# Tuning a minibinder against a molybdopterin synthase sulfur carrier subunit

The target, the sulfur carrier subunit of molybdopterin synthase from Gammaproteobacteria: MTITILFFAQTRERLQCSQLEWPLEQSMDVRSLIETLIAQHPHWKDILHEKLLCAVNQTLVDPLHILNAGDEVAFFPPVTGG

The starting design, an 85-residue helical minibinder: PSARDRRLAREFRELEAELRKVTPENAERLLEEGKKKLKRLVRLVRGNPRLQANVEQAQFRALRAMDRAGYSDGDIDRFLREVFQ

Modelled complex:
């Protein structure tokens, strides 16, 4: 069972990655997903620790949002700063 | 929320629905129309913390529409900076 992770804008450029299929072996929230990504891609740490917005199935969510199999999870930087 | 806030939030939702209609074939027209409306809305809600989630959602909708229509990251960045900065 998987989720699709999408990166946009400067996040996509800095990671040099636009999309990942990710195994969802157990329930986790967006914050935990980020830490799991960093564990597997340590050079992404500084980029993924910056302030990022997250959308799940095209709706913005907070970091405690629980992910489900089949979810589309997008990360992108805020434009207005903050 | 105030009646003004509810009206502006509705305008954001209507604009997002129009952005969902973007295809490669109509993107130039719909995005130019959307840009004008977005710039107005962003200006009207500047400094209003209750509507910043609407701004962020509209930003993502525009980004998504342009990406799906085949715009480059550079073009998308220029559009978003013009509208949302």
């Amino acid at each position: 069972m998987t989720i699709t992770i999408l990166f946009f804008a400067q996040t996509r450029e800095r990671l040099q990655c636009s999309q990942l299929e990710w195994p969802l072996e157990q329930s986790m929230d967006v914050r935990s997903l980020i830490e799991t990504l960093i564990a597997q891609h340590p050079h992404w740490k500084d980029i993924l620790h910056e302030k990022l917005l997250c959308a799940v199935n095209q709706t913005l969510v907070d970091p405690l949002h629980i992910l489900n199999a089949g979810d589309e999870v997008a990360f992108f930087p805020p434009v207005t700063g903050g | 929320p105030s009646a003004r806030d509810r009206r502006l939030a509705r305008e954001f939702r209507e604009l997002e629905a129009e952005l969902r209609k973007v295809t490669p074939e109509n993107a130039e027209r719909l995005l130019e129309e959307g840009k004008k409306k977005l710039k107005r809305l962003v200006r009207l809600v500047r400094g209003n913390p209750r509507l910043q989630a609407n701004v962020e959602q509209a930003q993502f909708r525009a980004l998504r529409a342009m990406d799906r229509a085949g715009y480059s990251d550079g073009d998308i960045d220029r559009f978003l900076r013009e509208v949302f900065q």

The site on the target combined strand residues (Phe8, Leu53, Ala55, Ala74 and Phe76), a loop from Gln58 to Leu60, Ala9 with the nearby helical residues Arg12 and Glu13, and the tail from Val79 to Gly82. The binder faced it mainly with helices 3 and 4.

All structures and effects on binding described here are a prediction model's plausible guesses, not measurements. Each design carried one substitution and was compared with the reference, the best design up to that point. Target residues are labelled as such, and all others belong to the binder.

## Helix 3 beside the target's strands

R64H made the starting design a better predicted binder. Arg64, on helix 3, had packed against target Phe8 and formed a salt bridge with target Glu72. Histidine gave up both and rested against target Gln58 instead. A compact ring may have suited this spot better than a long, flexible side chain, since an exposed salt bridge often gains little over contact with water. This design became the reference.

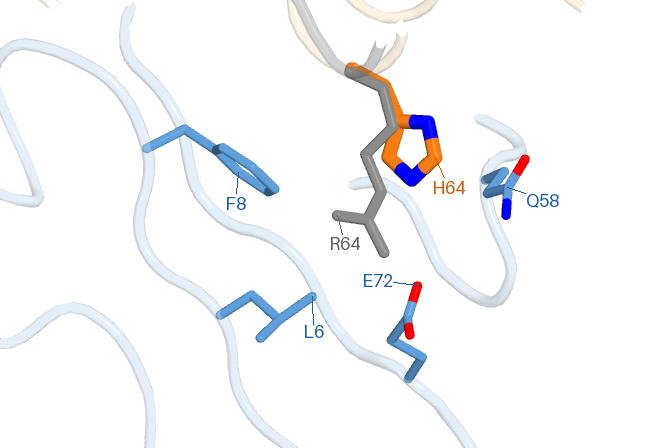
R64H near target Phe8, Gln58 and Glu72, with the old side chain in gray, the new one in orange and target residues in blue. These views use one predicted model apiece and draw its polar contacts as dashes; some don't hold up in repeat predictions, and the text doesn't count them.

## Helix 4 and the target's tail

With L80F, the design was a poorer predicted binder. Leu80 packed against target Val79, and phenylalanine did the same. The larger, flatter side chain found no new partner, and may have fitted the small valine less comfortably.

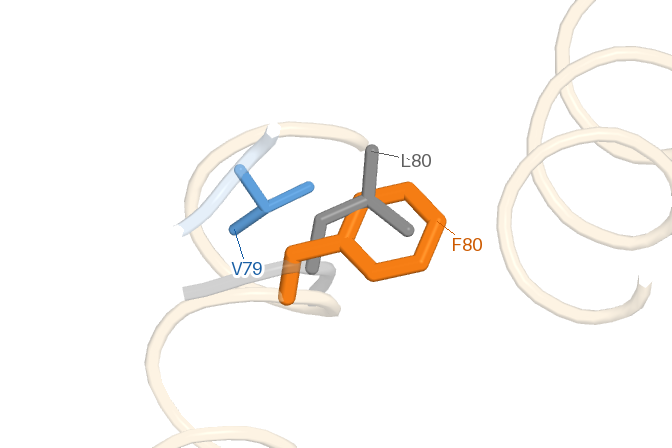
L80F beside target Val79.

D77L produced a much poorer predicted binder. Asp77 had no steady contact with the target, and leucine only grazed target Gln10. Elsewhere, Arg61 gained packing against target Gln58, while Phe84 lost its contact with target Val79. An exposed hydrophobic group, or the loss of a charge, may have unsettled helix 4.

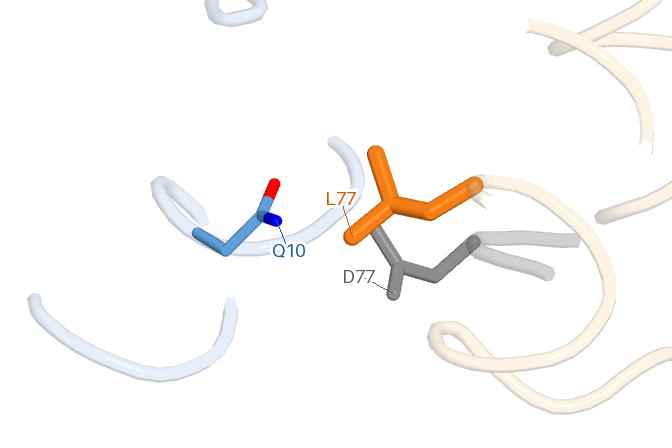
D77L near target Gln10.

R81Q left predicted binding about the same. Arginine and glutamine both just brushed target Val79 and Thr80, so the positive charge seemed to matter little at this edge. The reference kept Arg81.

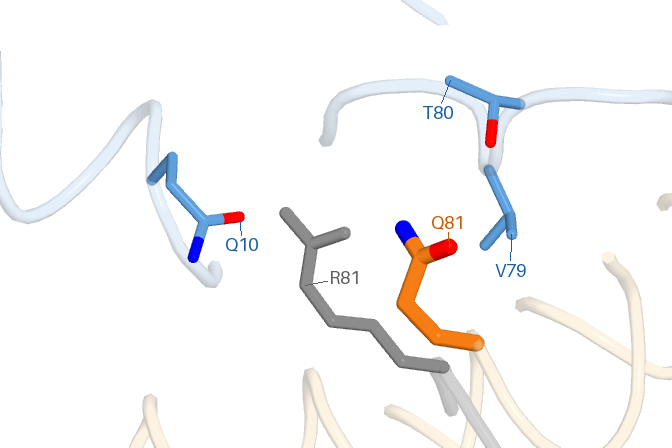
R81Q near target Gln10, Val79 and Thr80.

The F84Y design was a poorer predicted binder. Both rings packed against target Val79. Tyrosine's hydroxyl made no hydrogen bond to the target, and may simply have added polarity to a nonpolar contact.

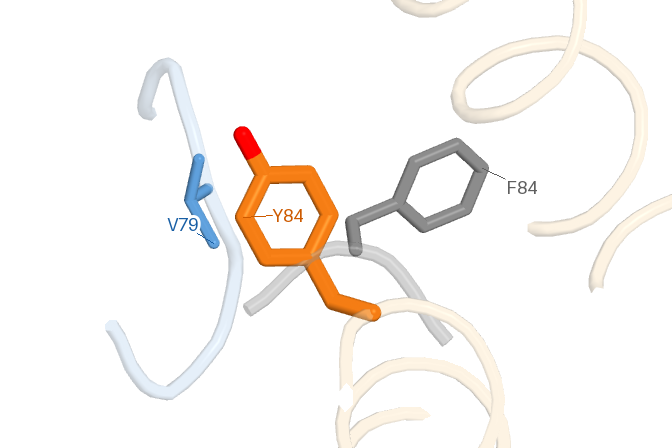
F84Y beside target Val79.

## The central face of helix 3

D67F gave a far poorer predicted binder. Asp67 had lain against target Phe8 while forming a salt bridge with target Arg12. With phenylalanine, the model could not place the binder confidently, so no new contacts could be read. Removing the charge and adding bulk were both plausible causes.

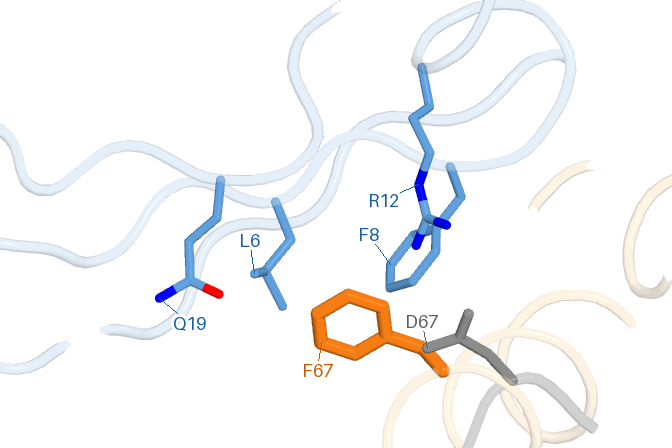
D67F near target Leu6, Phe8 and Arg12.

F60L, too, was a much poorer predicted binder. Phe60 sat in the middle of the site, against target Phe8, Ala55, Gln58, Leu60, Ala74 and Phe76. The leucine design had no reliable bound arrangement. Small alanines bordered by aromatic rings can make room for a broad side chain, and leucine, though also hydrophobic, probably filled too little of that space.

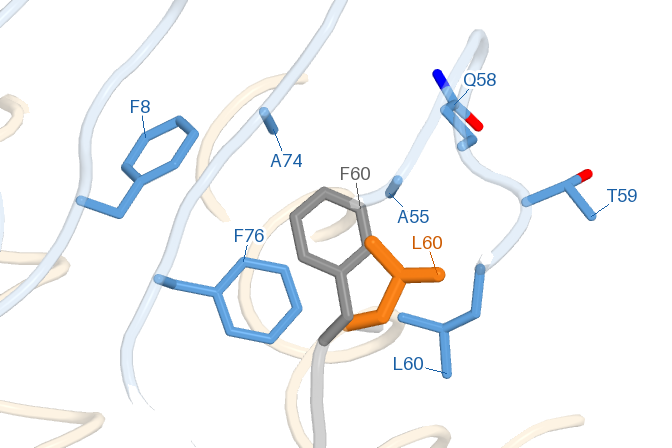
F60L among target Phe8, Ala55, Gln58, Leu60, Ala74 and Phe76.

Substituting H64I resulted in a poorer predicted binder. Isoleucine left target Gln58 and packed against target Phe8, as arginine once had. This suggested that a polar ring beside the glutamine was worth more than extra hydrophobic contact with the phenylalanine.

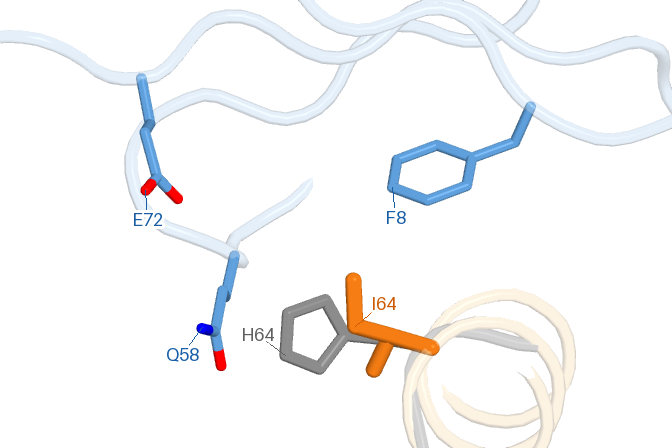
H64I near target Phe8, Gln58 and Glu72.

Q57M also made for a poorer predicted binder. Gln57 had hydrogen-bonded to the backbone of target Gln58 and Leu60, whereas methionine merely packed against target Leu60. Exposed loop backbone offers polar groups that an amide can pair with, and methionine presumably covered them without satisfying them.

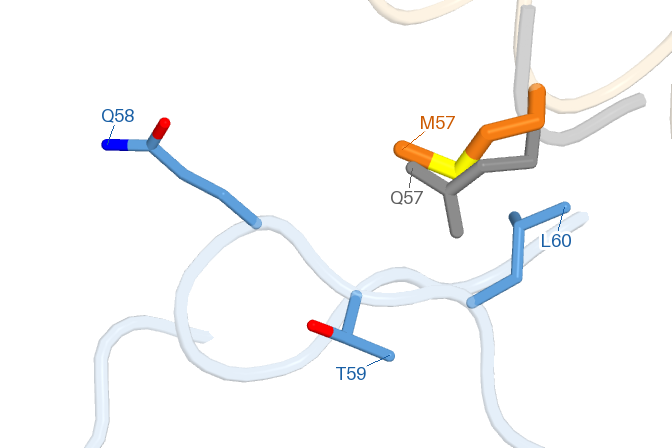
Q57M beside target Gln58, Thr59 and Leu60.

The design carrying E56L was a better predicted binder. Glu56 had packed against target Leu53 and Leu60, and the new leucine retained the contact with target Leu60. Gln59 meanwhile lost its hydrogen bond to the backbone of target Pro77. The gain therefore probably came from better matched chemistry, with a nonpolar side chain replacing a charge beside the target's leucines. The R64H/E56L design became the reference.

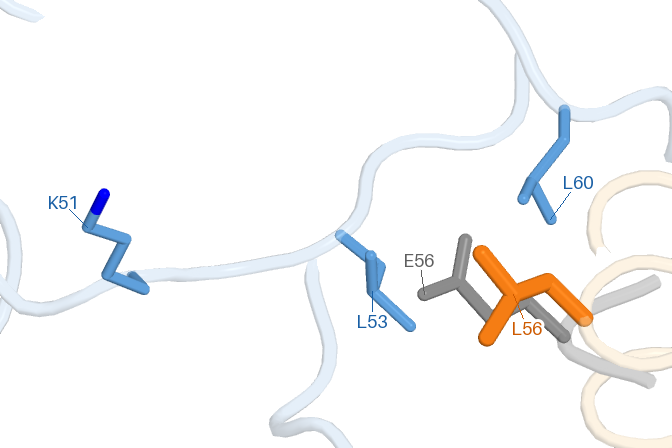
E56L near target Lys51, Leu53 and Leu60.

D67H yielded a far poorer predicted binder. Histidine still packed against target Phe8, but the salt bridge to target Arg12 was gone, and Leu56 slipped away from target Leu60. Both replacements for Asp67 removed a negative charge and introduced a ring, so the position appeared to want a small acidic side chain.

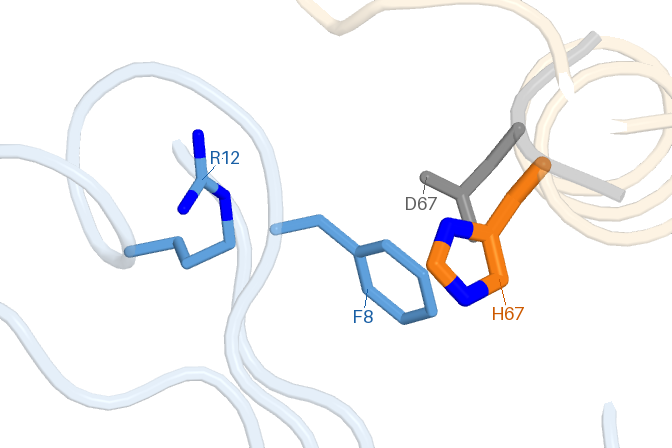
D67H beside target Phe8 and Arg12.

With L63E came a much poorer predicted binder, for which the model found no convincing placement. Leu63 had packed against target Phe8 and Phe76. A carboxylate there would probably have shed its water with no charged partner to compensate.

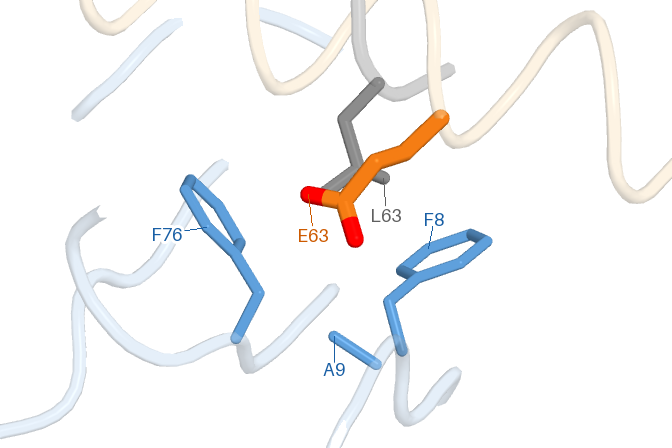
L63E near target Phe8, Ala9 and Phe76.

## Helix 2 and the borders of the site

L38Y, on helix 2, gave a better predicted binder. Neither leucine nor tyrosine made steady contact with the target, but Arg20 on helix 1 gained a hydrogen bond to target Gln58. The larger side chain may have adjusted how the binder's helices sat together, although the contacts did not reveal how. The reference now carried R64H/E56L/L38Y.

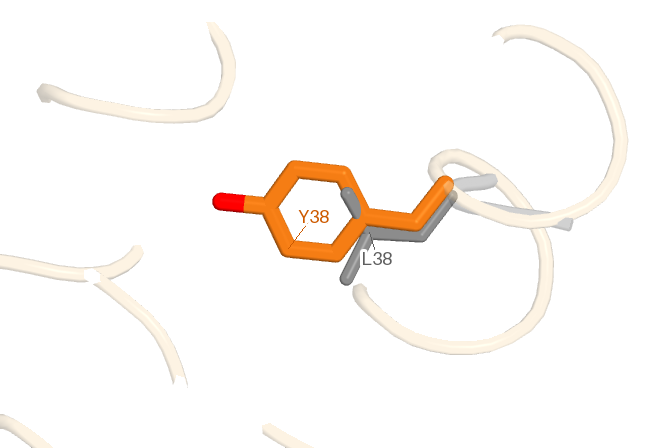
L38Y, with no target residue close enough to be drawn.

H64R, which restored the starting residue, was a far poorer predicted binder. Arginine left target Gln58 and recovered its packing on target Phe8 and its salt bridge with target Glu72. At the same time, Arg20 lost its hydrogen bond to target Gln58, Phe60 lost contact with target Leu60, and Gln85 lost a hydrogen bond to the backbone of target Thr80. Such scattered losses suggested that arginine shifted the way the whole binder was seated.

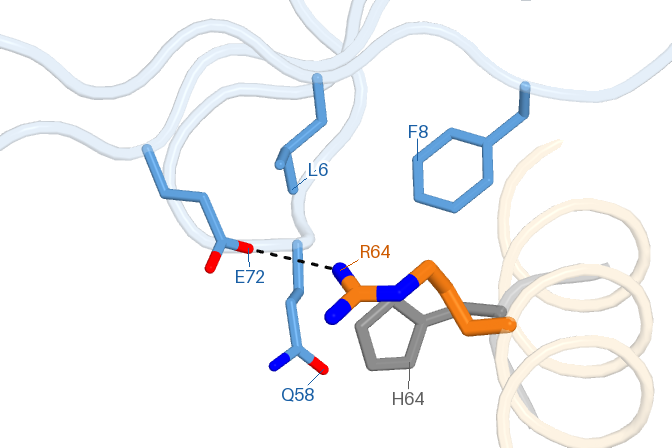
H64R near target Phe8, Gln58 and Glu72.

L80F, applied to this newer reference, produced a much poorer predicted binder. Phenylalanine again took over leucine's packing against target Val79. This time Phe60 came away from target Leu60, and the hydrogen bond from Gln85 to target Thr80 disappeared. The ring may have wedged the two proteins slightly apart.

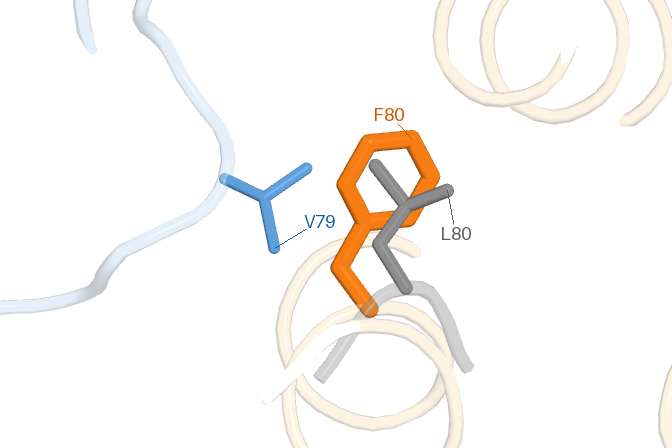
L80F next to target Val79.

The V45A design was a poorer predicted binder. Neither valine nor alanine at this helix 2 position steadily touched the target, yet the hydrogen bonds from Arg20 to target Gln58 and from Gln85 to target Thr80 were lost. Trimming the side chain may have loosened the binder's own packing.

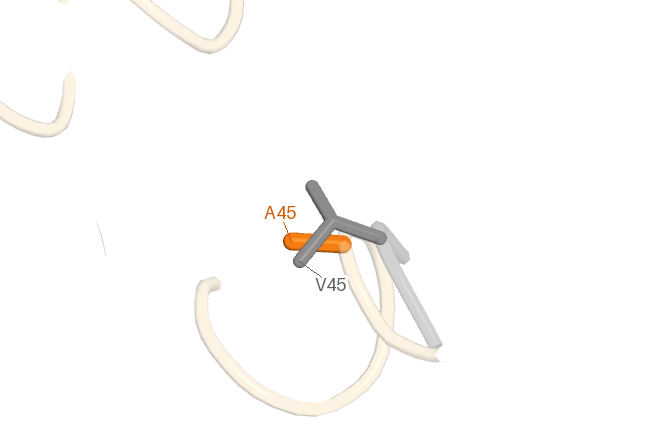
V45A, with no target residue near enough to appear.

R43K was neither a better nor a poorer predicted binder to any clear degree. This helix 2 substitution kept the positive charge, and neither side chain had a lasting contact with the target. Arg43 stayed in the reference.

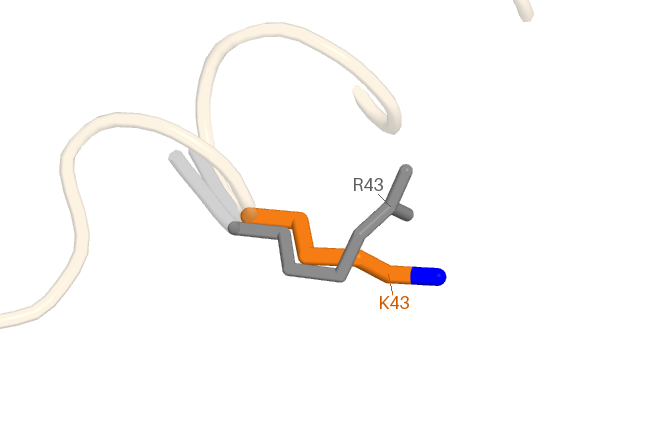
R43K, with no target residue within drawing range.

## Helix 3 along the target's loop

R61M led to a poorer predicted binder. Arg61 had hydrogen-bonded to target Gln58, which methionine only skimmed, and Arg20 lost its own bond to that glutamine. The target's amide seemed to favor hydrogen-bonding neighbors, a role methionine could not fill.

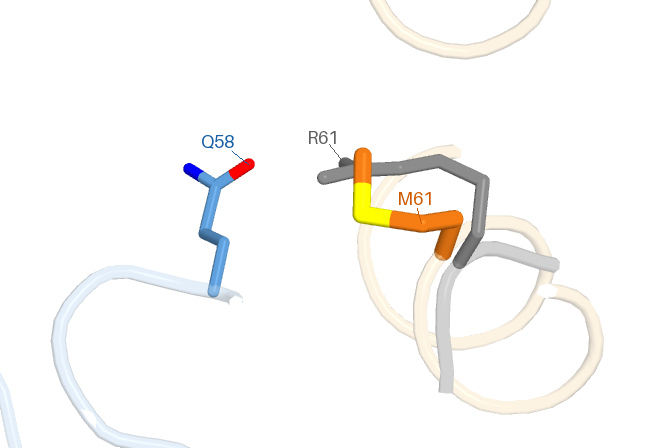
R61M beside target Gln58.

L56N was a far poorer predicted binder. In this reference Leu56 packed against target Leu53 and Leu60, and asparagine touched the same residues, while Asp73 lost its packing on target Ala9. Like glutamate earlier, asparagine put a polar group against nonpolar side chains, which likely explained why similar contacts were worth less.

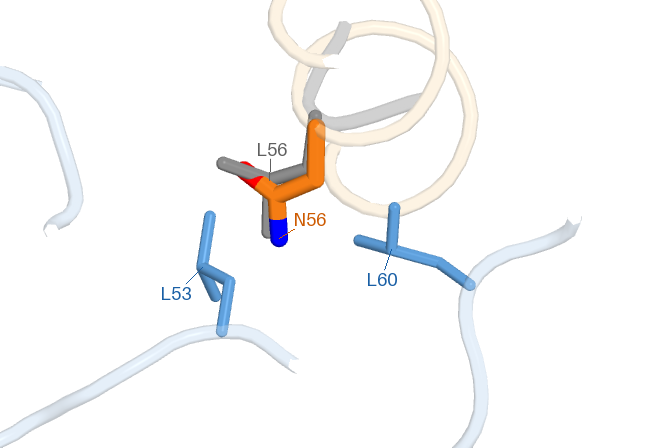
L56N beside target Leu53 and Leu60.

## What the predictions favor at this site

The best design overall was L38Y/E56L/R64H, a far better predicted binder than the starting design, with a confidently modelled interface.

Its sequence: PSARDRRLAREFRELEAELRKVTPENAERLLEEGKKKYKRLVRLVRGNPRLQANVLQAQFRALHAMDRAGYSDGDIDRFLREVFQ

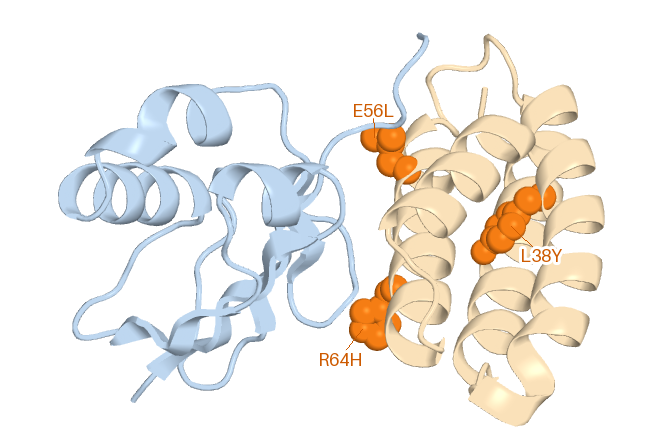
The whole final complex, with the target in pale blue, the binder in pale orange and the side chains that differ from the start as orange spheres.

The predictions favored a hydrophobic center on helix 3: a broad aromatic ring at position 60 over the target's strands, leucine at 63 against target Phe8 and Phe76, and leucine at 56 against target Leu53 and Leu60. Shrinking the ring, or placing polar groups at either leucine position, weakened predicted binding.

Around that center, they favored specific polar partners. Gln57 paired with the backbone of the target's loop, and Arg61, Arg20 and His64 gathered around target Gln58. Asp67 supplied a small acidic group for target Arg12, which also formed a salt bridge with Asp73. Methionine at 57 or 61, a ring at 67, and isoleucine or arginine at 64 were all disfavored, even though Arg64 offered a salt bridge.

Toward the target's tail, the predictions preferred leucine to phenylalanine at 80 against target Val79, phenylalanine to tyrosine at 84, and aspartate to leucine at 77. Away from the interface, they favored Tyr38 and Val45, perhaps as support for the helices that presented the binding face.